Designing a minibinder against threonine synthase

The binder covers a broad surface of a gammaproteobacterial threonine synthase, made up of two beta strands and the helices and loops around them. All structures and binding effects described here are computed rather than measured.

Target sequence: MPQEKRNQLVISVPSGNFGDLTAGLLAKSLGLPVKRFIAATNANDTVPRFLSSGDWTPHKTVATLSNAMDVSQPNNWPRVEELFRRKSWQLNALGYGALSDEQTRAAVRELAAEGYISEPHAAIAWRVLRDQLQDGEYGLFLGTAHPAKFKESVEDILQQTLPLPAELAERADLPLLSDTLPAEFAALRTYLTGKAS

Starting binder, 79 residues: MNKSDRIAPIEIDEDDEDGKEIAKATIDGKKITAKRKDDKIIINIKDEKEERRFVIPISKLDSKDFIIALLLFLFVLLN

This is the structural model for those sequences.
């Protein structure tokens, strides 16, 4: 049942300044069929604490293994709140979780044991997603196309040298089928290009 | 199915240059890549039997957010 599967998608987003999460939520507001998003943070966890307790109390920024997410006062959080308010979405529908550096190390190791060599940011998003994914749901987590930027920390965590990936061996003579999809996101295009005022 | 079979990465390239691959994922044994070129989003889906290409004509958009939307759309198409 394609409609049921579309309604079961959960997306976990590594979240520091909350820009990526804001963009995902905006796409959902324009018709992207995502059941829910998960905001995954490191020890700079102002938002998870706020969502659990109602108390907005930023702490001093902490240096972590996932340093691109070291943001204790995310400048895009007010945009998330405004979007939830405008759409009348319940803010408690936003999933959330935070990992310490020790938990991040474990997540990198666990994800590697599943066959995926990751790095601290993606591993946080994966672990929070895995722990919260419910029966019948499908999960996606955002990672980087450039894991080599974190090679030293990943090798330290895994206690191994990462091999250079073998070049792809493509199967010869695979048929190429090409199709032009309908512009399902015409409203999103108009929104992004026509609302620059 | 266990959780690991229902969880997949989306790998995003922060550099959104025209014609450059900006996202990739592997979902149900299919390799999916996406790029923006000119006013189009081009998605290739490859498995053992075939390579499918979907071309979506769009104007200039923030392609990172749009890739999340397109991977969900392809999830529907693959099922």
């Amino acid at each position: 049942m394609p409609q049921e599967k579309r309604n079961q998608l959960v997306i976990s987003v590594p979240s520091g300044n909350f820009g990526d999460l804001t963009a995902g939520l905006l796409a959902k507001s324009l018709g992207l069929p995502v059941k829910r998003f998960i905001a995954a943070t490191n020890a700079n966890d102002t938002v998870p604490r706020f969502l659990s307790s109602g108390d907005w109390t930023p702490h001093k920024t902490v240096a972590t293994l996932s340093n691109a997410m070291d943001v204790s006062q995310p400048n895009n959080w007010p945009r998330v709140e405004e979007l939830f308010r405008r759409k009348s979405w319940q803010l408690n529908a936003l999933g959330y979780g935070a990992l310490s550096d020790e938990q991040t190390r474990a997540a990198v190791r666990e994800l590697a044991a599943e066959g995926y060599i990751s790095e601290p940011h993606a591993a946080i998003a994966w672990r929070v997603l895995r722990d919260q994914l419910q029966d019948g749901e499908y999960g996606l987590f955002l990672g980087t196309a450039h894991p080599a930027k974190f090679k030293e920390s990943v090798e330290d965590i895994l206690q191994q040298t990462l091999p250079l990936p073998a070049e792809l061996a493509e199967r010869a003579d695979l048929p190429l089928l090409s199709d032009t999809l309908p512009a399902e996101f015409a409203a999103l295009r108009t929104y992004l290009t026509g609302k620059a005022s | 199915m266990n959780k690991s079979d229902r969880i997949a990465p989306i790998e995003i390239d922060e550099d959104d240059e025209d014609g450059k691959e900006i996202a990739k994922a592997t979902i149900d044994g299919k390799k999916i890549t996406a790029k923006r070129k000119d006013d189009k989003i081009i998605i290739n889906i490859k498995d053992e039997k075939e390579e499918r290409r979907f071309v979506i004509p769009i104007s200039k958009l923030d392609s990172k957010d749009f890739i999340i939307a397109l991977l969900l759309f392809l999830f529907v198409l693959l099922n």

The binder's first strand pairs with target Gly139 to Ala145, its fifth strand pairs with target Pro175 to Leu181, and its helix lies against target Asp20, Ala23 and Phe185. Each mutant carries replacements in the binder and is compared with the baseline, the best design so far.

Mutant 1. Judged against the baseline, R6Y with I58F confers essentially no change in predicted binding. In a shifted pose, binder loop residue 6 loses its hydrogen bonds to target Gln134 and Glu137 but still touches Tyr138 and pairs with Gly139. Binder Phe58, also in a loop, settles against target Arg189. The starting design is kept.

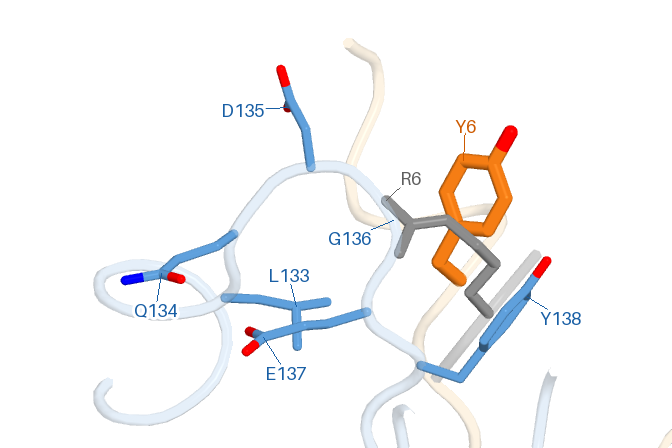
R6Y near target Leu133 to Tyr138, with the old side chain gray, the new one orange and the target blue. These views use one predicted model apiece and draw its polar contacts as dashes; the text goes by what most predictions agree on, which may be fewer bonds.

Mutant 2. Bearing I10R and E48A, the binder is predicted to bind far less strongly. No reliable pose emerges. Binder Ile10, in the first strand, rests on target Leu140 and Leu142, probably a poor place for a charge, whereas loop residue Glu48 only grazes the target.

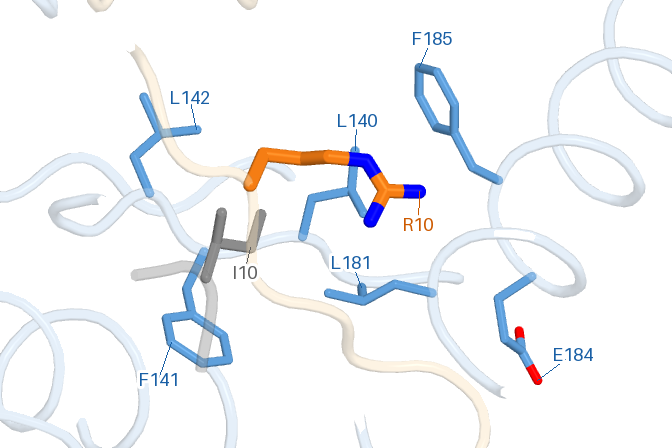
I10R near target Leu140, Phe141 and Leu142.

Mutant 3. With L72K and N79D, the modelled complex seems about as tightly bound. The pose shifts, but binder helix residue 72 still touches target Leu32. The binder's terminal residue trades contact with target Lys5 for a salt bridge to target Arg6, without net benefit.

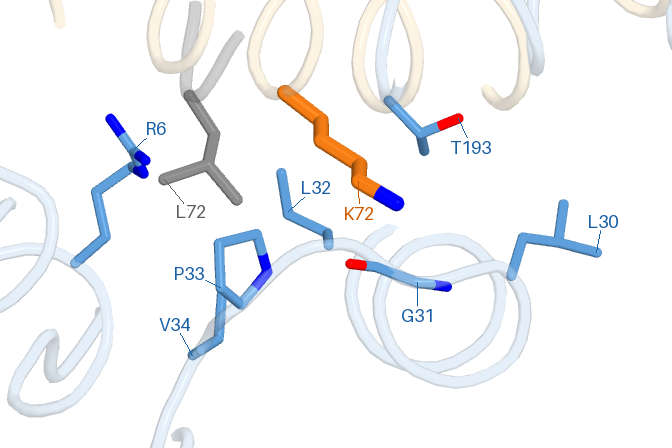
L72K near target Arg6, Leu32 and Pro33.

Mutant 4. Against the baseline, I10S with V55S confers greatly diminished predicted binding. The binder cannot be placed with confidence. Both replacements remove beta-branched side chains from strands that pair with the target, and serine probably supports that pairing less well.

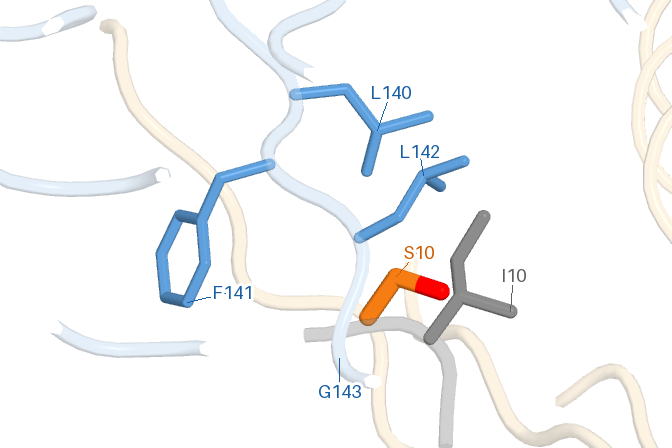
I10S beside target Leu140 to Gly143.

Mutant 5. Bearing A8M and A69F, the binder is expected to bind with much the same strength. Binder Met8 keeps its strand pairing and reaches target Leu140, while helix residue Phe69 adds target Leu188 to its Phe185 contact. The pose shifts, and binder Ile12 loses its backbone bond to target Ala145, perhaps offsetting these gains.

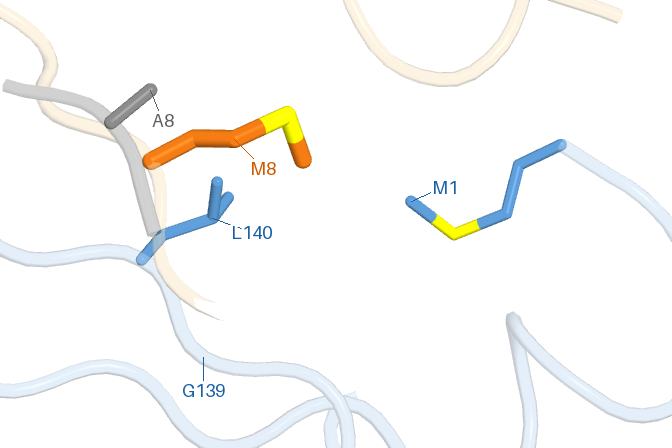
A8M near target Met1, Gly139 and Leu140.

Mutant 6. With R6L and R52V, the modelled complex seems more loosely bound. Its pose is uncertain. Binder Arg52, in the fifth strand, only brushes target Leu177. Since tyrosine is tolerated at binder position 6, the arginine's charge looks dispensable there, though a polar group may help.

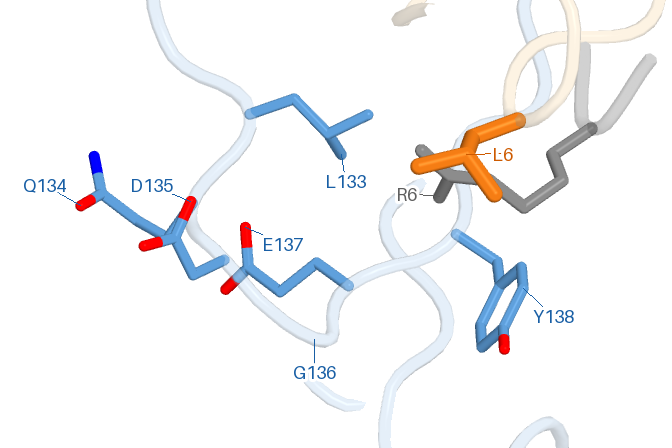
R6L near target Leu133 to Tyr138.

Mutant 7. Relative to the baseline, A8P with I12V confers diminished predicted binding. No dependable pose is found. Both residues belong to the binder's first strand, and proline lacks the amide hydrogen that Ala8 can offer in pairing with target Gly139 and Phe141, making it the likelier cause.

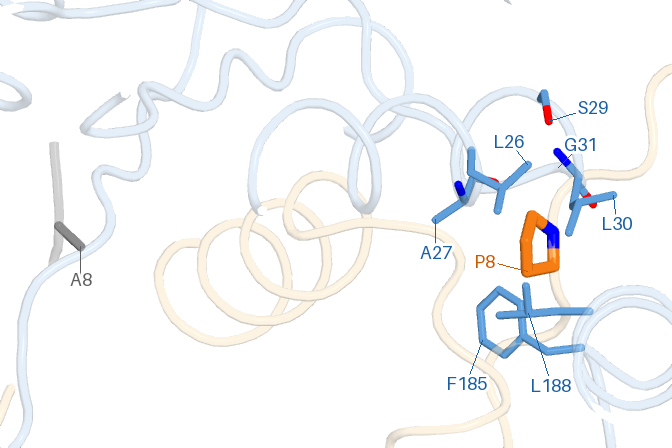
A8P laid onto the earlier pose, with target Leu26, Leu30 and Phe185.

Mutant 8. Bearing E48R and F54Q, the binder has roughly unchanged predicted strength. In a shifted pose, binder Arg48 makes no lasting contact, and fifth-strand Gln54 only skims target Asp179 and Leu181, where phenylalanine packed. This tolerance at position 48 points toward I10R as the problem in mutant 2.

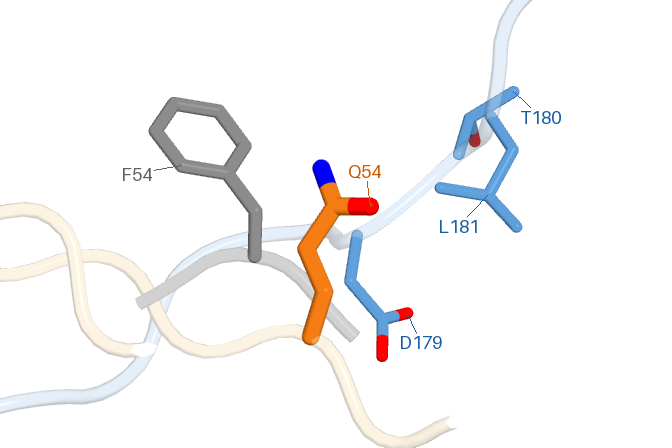
F54Q beside target Asp179, Thr180 and Leu181.

Mutant 9. With I7K and D47G, the modelled complex seems far more loosely bound. No convincing pose results. Binder Ile7, in the first strand, nestles among target Leu129, Arg130, Leu133 and Phe141, a largely nonpolar site that probably disfavors lysine. Binder loop residue Asp47 hardly reaches target Leu174.

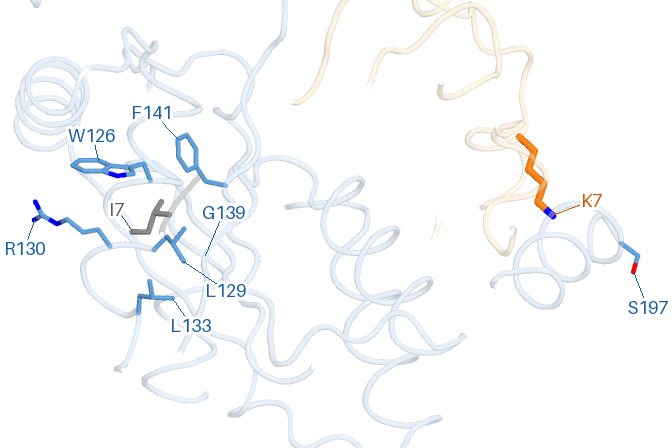
I7K laid onto the earlier pose, near target Leu129, Arg130, Leu133 and Phe141.

Mutant 10. Judged against the baseline, I12V with L72F confers no appreciable change in predicted binding. Binder Val12 retains the backbone bonds to target Gly143 and Ala145, and Phe72 still meets target Leu32. Valine's acceptance here further implicates the proline in mutant 7.

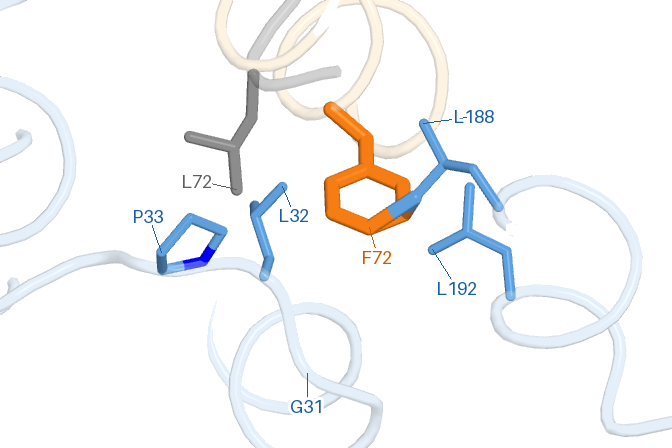
L72F near target Leu32, Pro33 and Leu192, with the old binder laid onto the new pose.

Mutant 11. Bearing A8I and D13Y, the binder is predicted to bind far more strongly. Binder Ile8 keeps its pairing and adds packing on target Leu140. Further along the strand, Tyr13 gives up aspartate's hydrogen bond to target His146 and lies against both His146 and Pro147. The pose shifts, creating salt bridges from binder Asp28 and Asp65 to target Lys5 and Arg79, respectively. Added nonpolar contact plausibly helps, though neither replacement is tested alone. This mutant becomes the baseline.

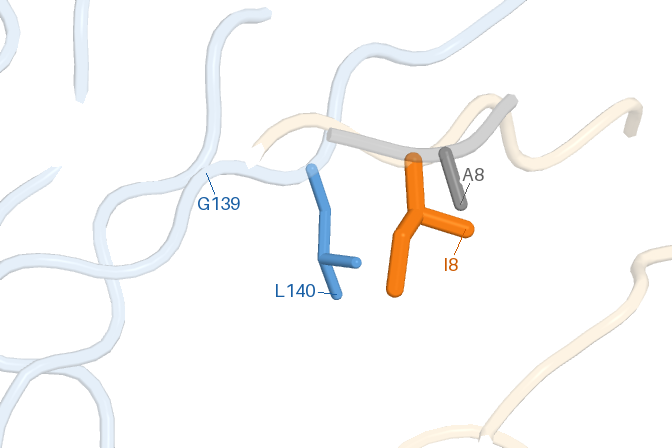
A8I beside target Gly139 and Leu140.

Mutant 12. With Y13T and P57F, the modelled complex seems much more loosely bound. Binder Thr13 loses the ring's packing on target His146 and Pro147, and both new salt bridges disappear. Binder Phe57, in the fifth strand, gains contact with target Thr180. The result suggests that Tyr13 matters, although P57F could share the blame.

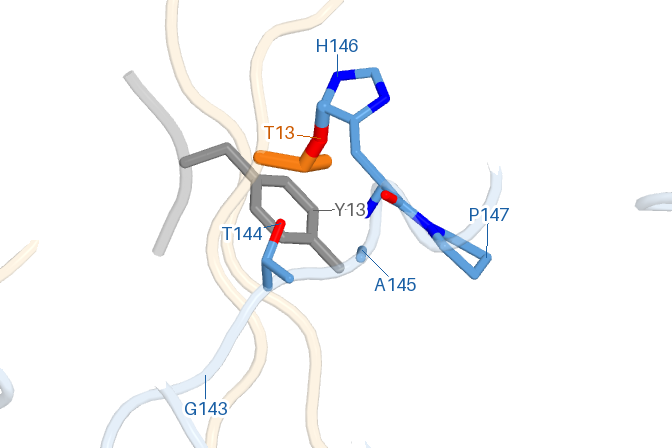
Y13T near target Ala145, His146 and Pro147.

Mutant 13. Against the baseline, P9N with E48D confers diminished predicted binding. First-strand Asn9 preserves proline's contacts with target Tyr116 and Phe141 and adds hydrogen bonds to both, while binder Asp48 scarcely touches Leu174. These contacts do not explain the decline, but those lost elsewhere, with target Met1 and Lys5, might.

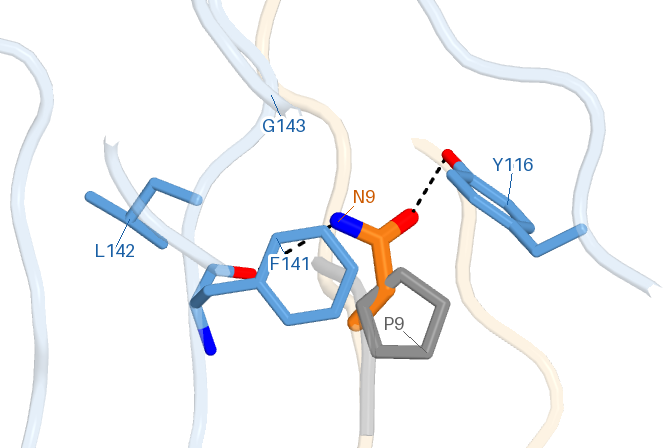
P9N near target Tyr116 and Phe141.

Mutant 14. Bearing I27T and P57R, the binder is expected to bind far less strongly. Its placement becomes unreliable. Binder Ile27, in the second strand, touches target Met1, and Pro57 lies loosely near target Thr180. Both mutants lacking Pro57 fare poorly, so it may help shape the binder, though each carries another replacement.

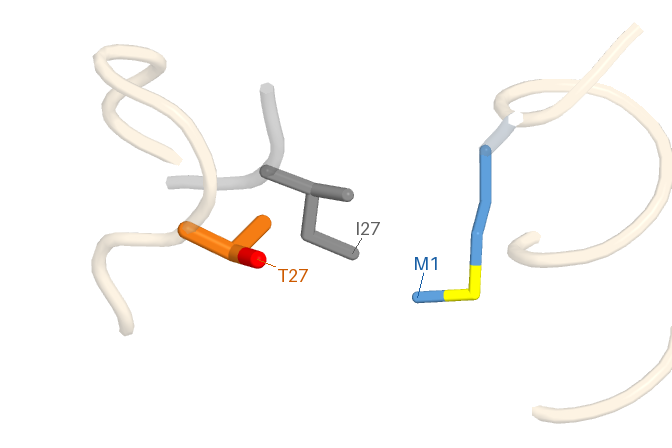
I27T laid onto the earlier pose, near target Met1.

Mutant 15. With I7V and R52Q, the modelled complex seems far more loosely bound. Binder Val7 keeps target Phe141 but no longer reaches Leu129, Arg130 or Leu133, whereas binder Gln52 preserves the contact with target Leu177. Contacts with target Met1 and Lys5 also go. Together with mutant 9, this suggests that position 7 needs both nonpolar character and sufficient size.

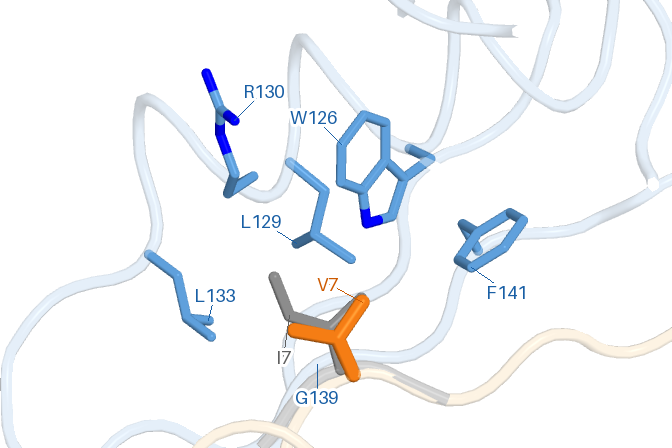
I7V near target Leu129, Arg130, Leu133 and Phe141.

Mutant 16. Judged against the baseline, K64R with N79L confers improved predicted binding. Binder helix residue Arg64 maintains lysine's salt bridge to target Asp20. Terminal Leu79 packs against target Met1, Leu9 and Leu140, where asparagine made only glancing contacts, and binder Leu77 gains target Leu188. Covering this nonpolar patch is a plausible explanation, although arginine may contribute. Both replacements enter the baseline.

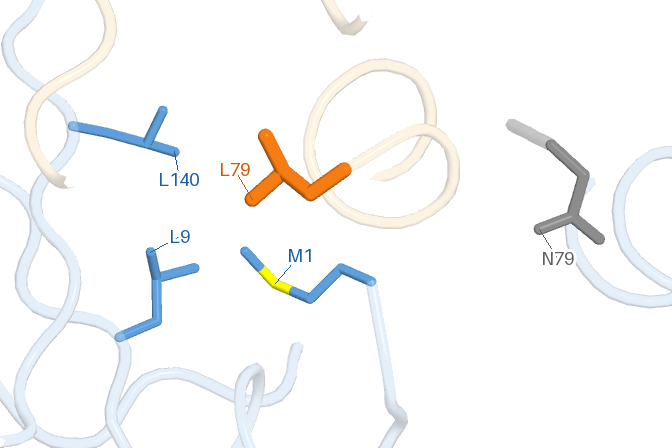
N79L near target Met1, Leu9 and Leu140, with the old binder laid onto the new pose.

Mutant 17. Bearing N44T and E50G, the binder has about the same predicted strength. Binder residue 44, in the fourth strand, has no steady target contact before or after, and loop residue 50 loses only faint contacts around target Pro175. The baseline stands.

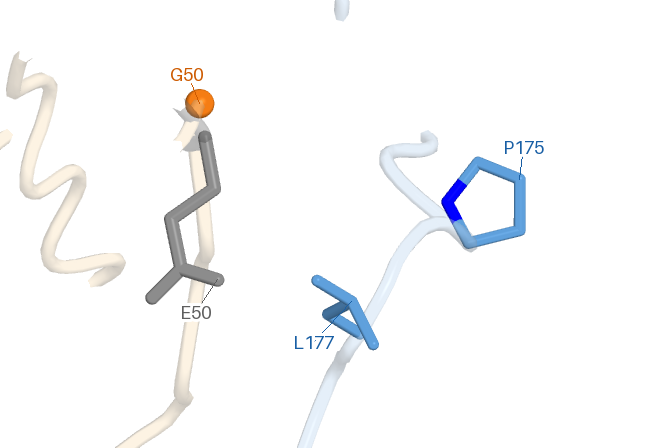
E50G near target Pro175 and Leu177.

Mutant 18. With A69M and L78Y, the modelled complex seems more loosely bound. On the binder's helix, Met69 adds target Ala23, Leu26 and Leu30, and Tyr78 adds target Lys195. However, binder Leu77 loses target Leu188, and Leu79 loses target Leu9, suggesting that the extra bulk unseats the helix's end.

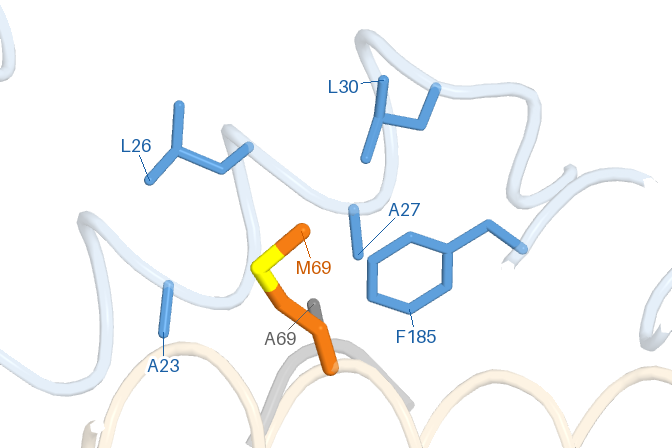
A69M near target Ala23, Leu26, Ala27, Leu30 and Phe185.

The best design overall is mutant 16, which carries A8I, D13Y, K64R and N79L and is predicted to bind far better than the starting binder.

Final sequence: MNKSDRIIPIEIYEDDEDGKEIAKATIDGKKITAKRKDDKIIINIKDEKEERRFVIPISKLDSRDFIIALLLFLFVLLL

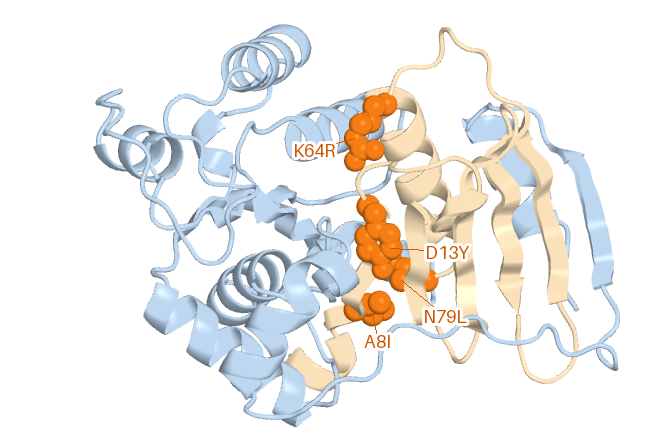
The final complex, with the target pale blue, the binder pale orange and side chains that differ from the start as orange spheres.

The predictions favor a binder that pairs with both target strands and covers the nonpolar surface beside them. Its first strand appears most sensitive: it favors isoleucine at position 7 against target Leu129, Leu133 and Phe141, isoleucines at 8 and 10 against target Leu140, and tyrosine at 13 against target His146 and Pro147. The best design also keeps Val55 and Pro57 in the fifth strand, a positive charge at 64 facing target Asp20, and leucine at 79 against target Leu9 and Leu140.

Because replacements come in pairs, these preferences remain inferences. The predictions argue against charged or smaller side chains at binder positions 7 and 10, proline at 8, and enlarging 69 and 78 together. Extra hydrogen bonds or packing do not by themselves ensure better predicted binding, especially when contacts elsewhere are lost.